# Fitting two helices to an MPN domain

How does a small protein hold a surface where greasy and charged groups sit side by side? This site on an MPN domain-containing protein from Vanrija mixes leucines, a proline and a tyrosine with acidic side chains and an arginine. A binder has to cover the nonpolar parts without cutting polar groups off from water or a partner.

The target sequence: MAPTLSAAAYAVPLLHAAAHPSSTVSGLLLGPSAGEVTDAVPLVHRYGSLSPTTELGIDLVTAHASTRGLKVVGFYEAREGGETALSRWGEKAASAVGGLWLVVCCSGCRRVGLAAHDTPQASTDVTFPPETVRAGALTLIRRDRAHASLRDLDDHLDDARVEWLENKAVKAAIAKLQ

The starting 64-residue minibinder: PSEREEYEEVFEGLLRLFRGNVGSPPEELEAYRRAIRRVLEELQDPELEREAERAFRAWEALRQ

All structures and binding effects here come from computation, and none has been measured. Each candidate adds mutations to the parent sequence, meaning the best design so far, and is compared with it. The binder positions discussed are numbered 39 or below, and the target positions 46 or above.

## The two helical faces

What happens when E9Q, L14I and L17I are made together in the binder's first helix? E9 lies against the target's Y47 and hydrogen-bonds to it, L14 touches L157, and L17 meets H156, L157 and A160.

Result: The candidate is predicted to bind better and becomes the parent sequence. Q9 and I17 keep their predecessors' partners, while I14 switches to the target's L56. Isoleucine's branching may suit this nonpolar patch, though no single mutation can take the credit.

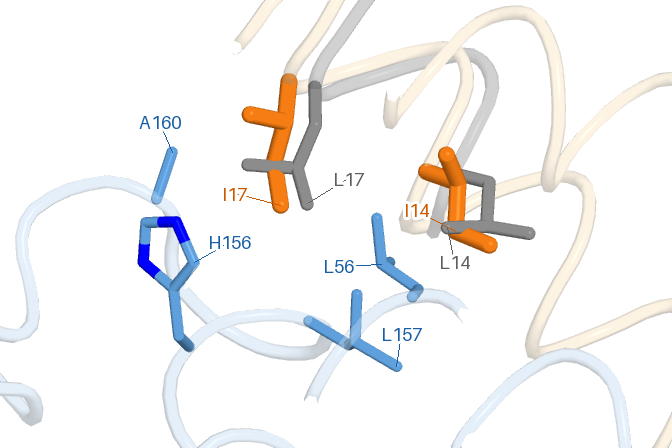
Binder mutations L14I and L17I near L56, H156, L157 and A160, with old side chains gray, new ones orange and target residues blue. Here and below, any dashes link polar atoms that lie close in one sampled model; the text counts only contacts that most of the models share.

What does A35K do in the second helix? The binder's small A35 rests on the target's L56.

Result: The modelled interaction gets much weaker, and the binder has no reliable placement. A long, charged lysine probably cannot be accommodated where a methyl group meets a leucine.

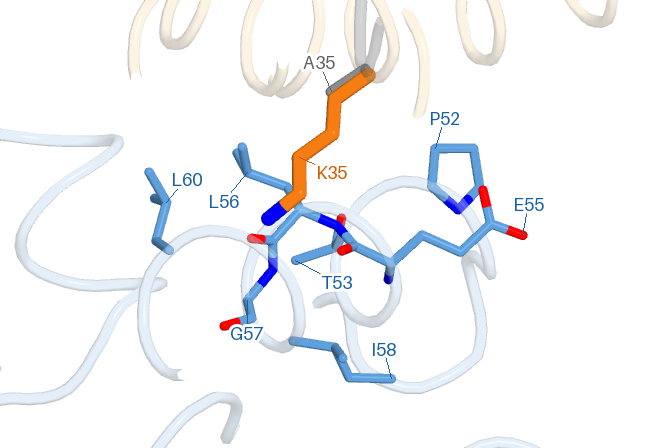
A35K, laid onto the parent's pose, among target residues including P52, E55, L56 and L60.

How about E6D, I14L and A35I? The binder's E6 touches the target's Y47, while I14 and A35 both touch L56.

Result: This combination is predicted to bind worse. D6 stays on Y47, L14 returns to L157, and I35 reaches P52 as well as L56. The binder's E3, Q9 and V10 pick up contacts, but its Y32 loses a hydrogen bond to H156. Altered packing around L56 may be shifting the helices.

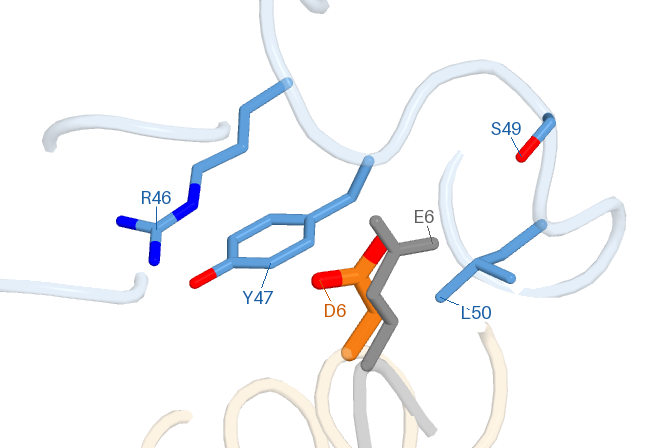
E6D beside the target's R46, Y47, S49 and L50.

## From the tyrosine loop to the acidic edge

What does Q9M change? The binder's Q9 both leans on the target's Y47 and hydrogen-bonds to it.

Result: Predicted binding is about the same, so Q9 stays. Methionine keeps the contact without the hydrogen bond, suggesting that this bond is dispensable.

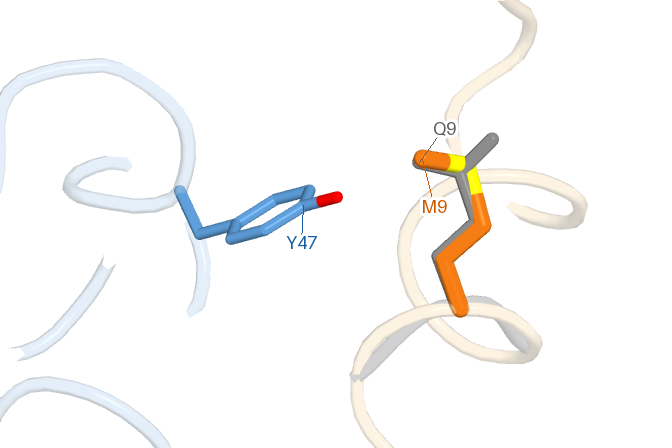
Q9M next to the target's Y47.

Next, what about three leucines, I14L, E27L and R34L? In the binder, I14 touches L56, E27 grazes A63, and R34 forms a salt bridge with the target's D59.

Result: The modelled interaction weakens. L14 again moves to L157, L27 finds no lasting partner, and L34 only brushes D59, although V10 gains a contact with T53. Losing the salt bridge is a plausible cost, as is leaving L56, but the two cannot be separated here.

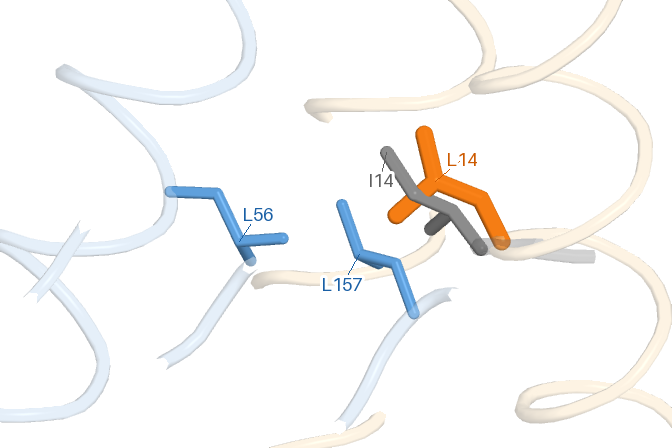
I14L with the target's L56 and L157.

What does E6D do alone? The binder's E6 lies against the target's Y47.

Result: Binding is predicted to be essentially unchanged, and the parent keeps E6. The shorter acid still reaches Y47. This points toward I14L, A35I or both as the source of the earlier three-mutation setback.

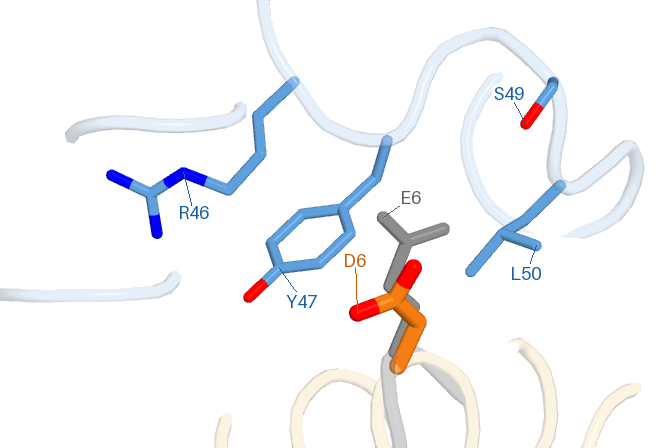
E6D near target residues R46, Y47, S49 and L50.

How do two conservative swaps, I14V and R38K, fare? The binder's I14 meets L56, while R38 lies along the target's P52 and E55 and forms a salt bridge with the latter.

Result: The pair is predicted to bind worse. Both new residues keep those contacts, but the binder's Y32 loses its hydrogen bond to H156. The smaller side chains may fit less snugly, though the contacts offer little explanation.

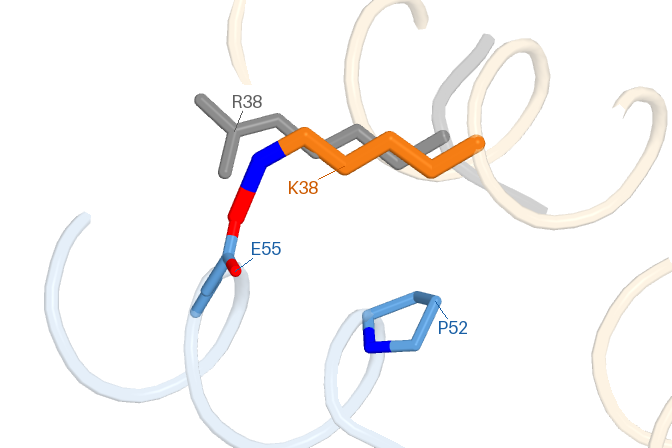
R38K facing the target's P52 and E55.

What follows from R16N? The binder's R16 hydrogen-bonds to the target backbone at L157 and D158.

Result: The modelled interaction holds roughly level, and R16 is retained. N16 makes no persistent target contact, so the arginine's bonds seem to add little, perhaps because water can replace them.

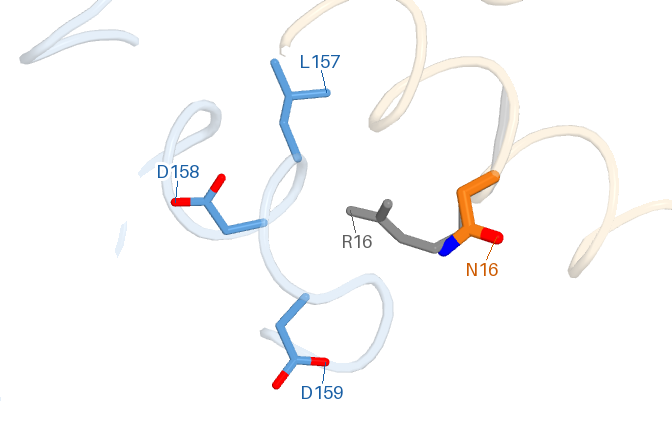
R16N near the target's L157, D158 and D159.

## Side-chain size along the interface

What if E6A and A31G trim both helices? The binder's E6 touches Y47, and A31 sits just within reach of the target's L56, D59 and L60.

Result: Predicted binding drops sharply. A6 still touches Y47, while G31 only skims L56. Glycine's flexibility could destabilize the second helix, and alanine offers the loop less surface, so either may contribute.

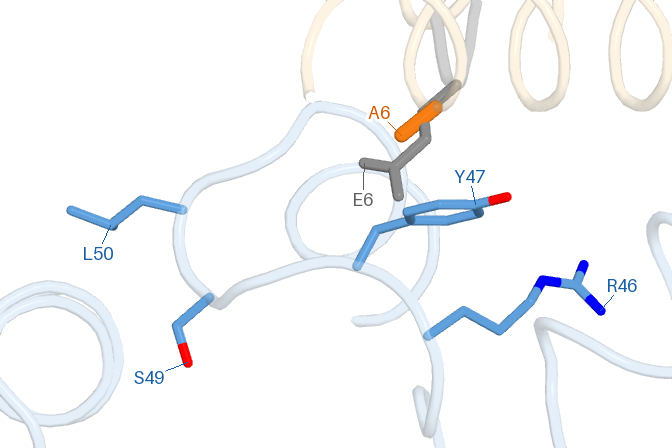
E6A alongside the target's R46, Y47, S49 and L50.

What comes of Y7V with Q9K? The binder's Y7 covers the target's L50 and P52, and Q9 is hydrogen-bonded to Y47.

Result: This candidate is predicted to bind far worse. V7 has no stable contact, and K9 leaves Y47 to hover near D158. The E6 contact with Y47 and the Y32 bond to H156 also disappear. Valine is probably too short to replace the aromatic ring, though lysine may share the blame.

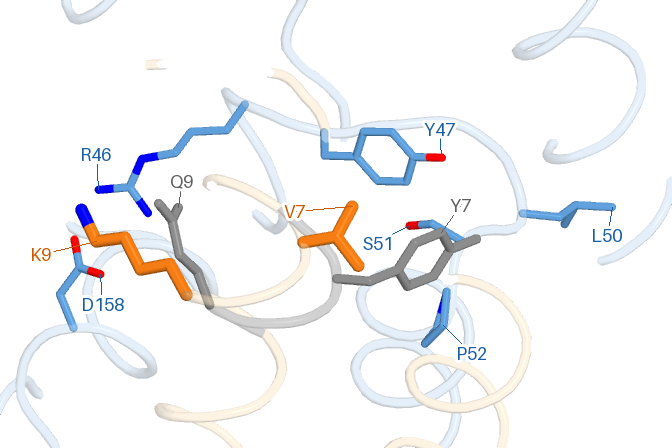
Y7V and Q9K with target residues including Y47, L50, P52 and D158.

And V10S with I17V? The binder's V10 sits against Y47, while I17 spans the target's H156, L157 and A160.

Result: The modelled interaction becomes much weaker. S10 makes only a glancing contact with T53, and V17 keeps just L157. Both mutations remove nonpolar surface, which likely leaves the target less well covered.

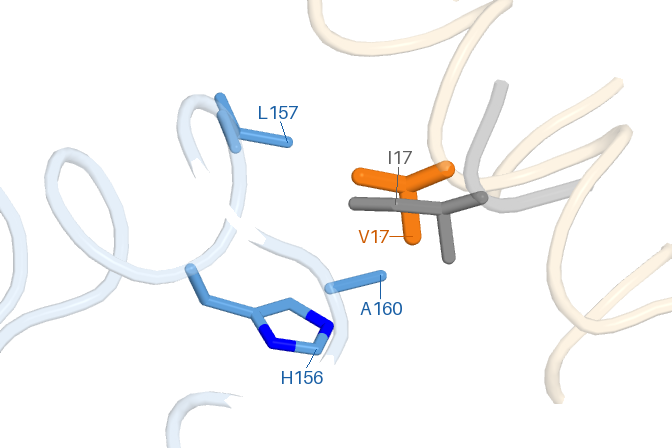
I17V beside the target's H156, L157 and A160.

## Around Y47 and its neighbours

What does E6M bring? The binder's E6 presents an acidic side chain to the target's Y47.

Result: It is predicted to bind better, and M6 joins the parent sequence. Methionine touches L50 as well as Y47. Its flexible, nonpolar chain plausibly suits this aromatic and aliphatic pair better than either acid does.

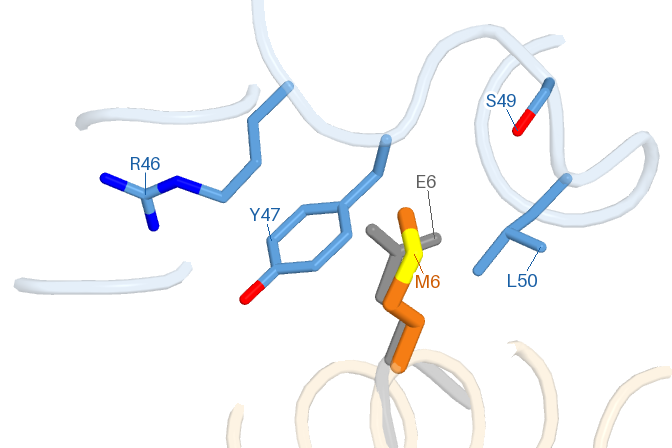
E6M with the target's R46, Y47, S49 and L50.

How does the binder respond to M6Q, A31F and R38V? M6 bridges the target's Y47 and L50, and A31 lightly touches L56, D59 and L60. R38 contacts P52, hydrogen-bonds to S51 and pairs with E55.

Result: Predicted binding is far worse, with no dependable docked structure. Added polarity at 6, crowding at 31 and a lost charge at 38 are all possible causes.

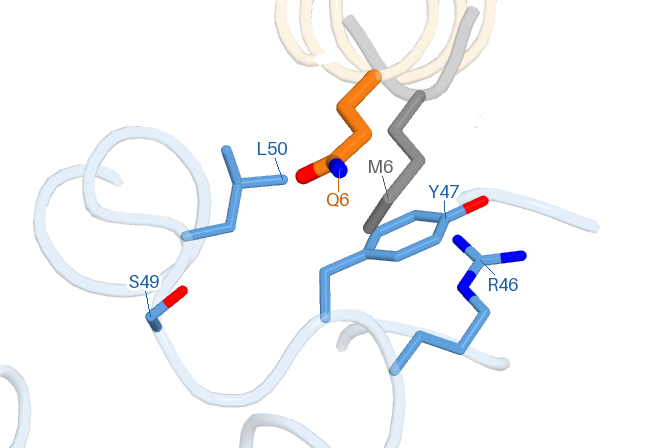
M6Q in the vicinity of target residues R46, Y47, S49 and L50.

What about an aromatic ring, through M6Y? The binder's M6 lies across the target's Y47 and L50.

Result: The modelled interaction weakens greatly. Y6 touches R46, Y47 and L50 and hydrogen-bonds to D154 and the R46 backbone, while the binder's P1 and A31 also gain contacts. However, Q9 and V10 both lose Y47. The rigid ring seems to make its own contacts at its neighbours' expense.

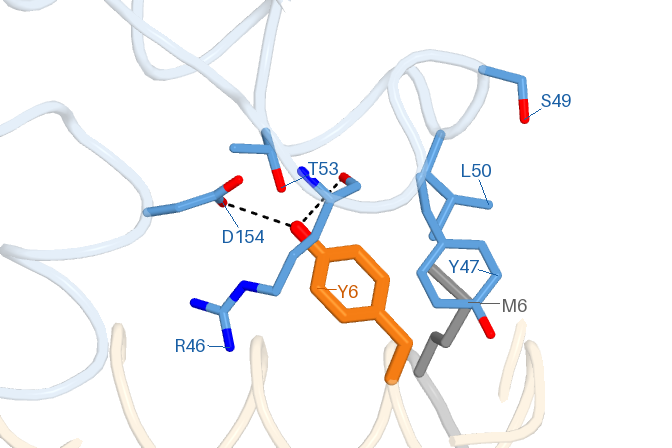
M6Y among target residues including R46, Y47, L50 and D154.

What happens with Q9W and A31L? The binder's Q9 contacts and hydrogen-bonds to Y47, while A31 lies at the fringe of the target's L56, D59 and L60.

Result: The candidate is predicted to bind worse. W9 spreads over R46, Y47, D154, L157 and D158, hydrogen-bonding to D158. L31 meets D59, and P1 reaches Y47. Meanwhile the binder's M6 loses L50, V10 loses Y47 and E28 loses L60, suggesting that the added bulk displaces existing packing.

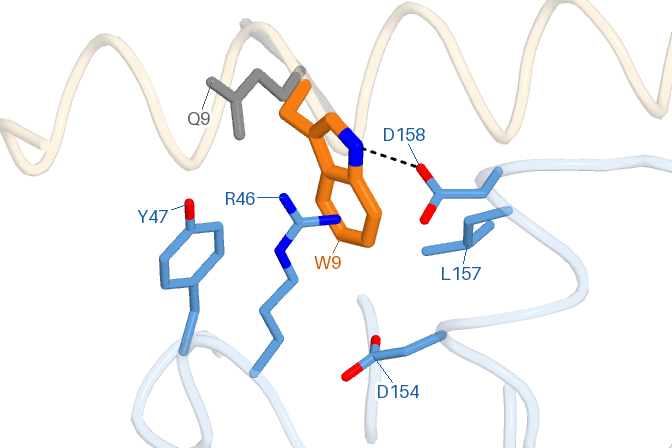
Q9W with the target's R46, Y47, D154, L157 and D158.

What do G13K and E28I do? The binder's G13 scarcely reaches the target's L157, and E28 lies against L60.

Result: The modelled interaction gets stronger, and both mutations are kept. K13 rests on L157, hydrogen-bonds to Y47 and forms a salt bridge with D158, despite approaching the like-charged R46. I28 gives L60 a nonpolar partner, and V10 gains L50. Lysine also favors a helix more than glycine does, but the benefit cannot be assigned to either mutation alone.

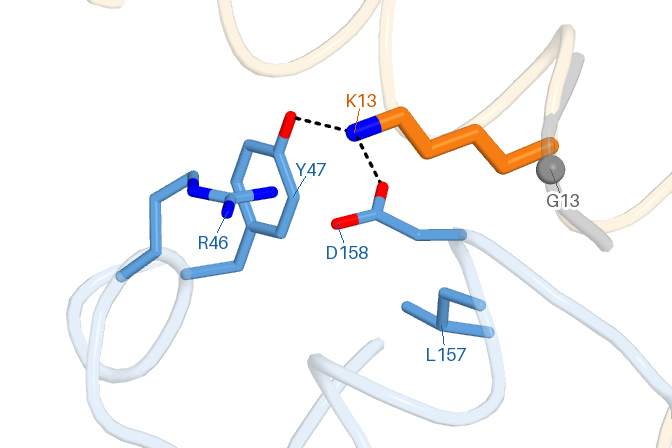
G13K among the target's R46, Y47, L157 and D158.

## The whole interface

That candidate is the best overall. It carries E6M, E9Q, G13K, L14I, L17I and E28I, has a confidently modelled interface, and is predicted to bind far better than the starting design.

Its sequence: PSEREMYEQVFEKILRIFRGNVGSPPEILEAYRRAIRRVLEELQDPELEREAERAFRAWEALRQ

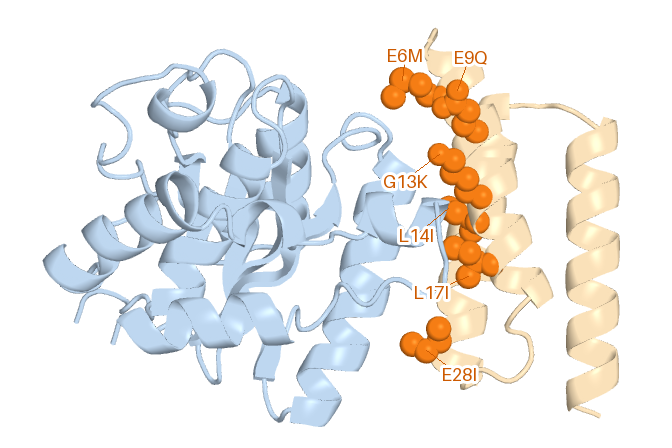
The final complex, with the target pale blue, the binder pale orange and side chains that differ from the start as orange spheres.

The predictions favor nonpolar coverage of the target's Y47, L50 and P52: a flexible methionine at binder position 6, an aromatic ring at 7, and valines at 10 and 39. Around L56, L60 and L157, they favor isoleucines at 14, 17 and 28, with Y32 hydrogen-bonding to H156 and small alanines at 31 and 35. The target's acids are met by positive side chains, with K13 at D158, R34 at D59 and R38 at E55. Position 9 accepts glutamine or methionine, and 16 tolerates asparagine.

The clearest things to avoid are lysine at 35 and tyrosine at 6, each predicted to be very costly alone. Combined mutations also argue against shrinking 7, 10, 14 or 17, replacing the arginines at 34 and 38, changing the size of 31, or putting tryptophan at 9. In these models, the target favors side chains that add contact while leaving their neighbours' packing intact.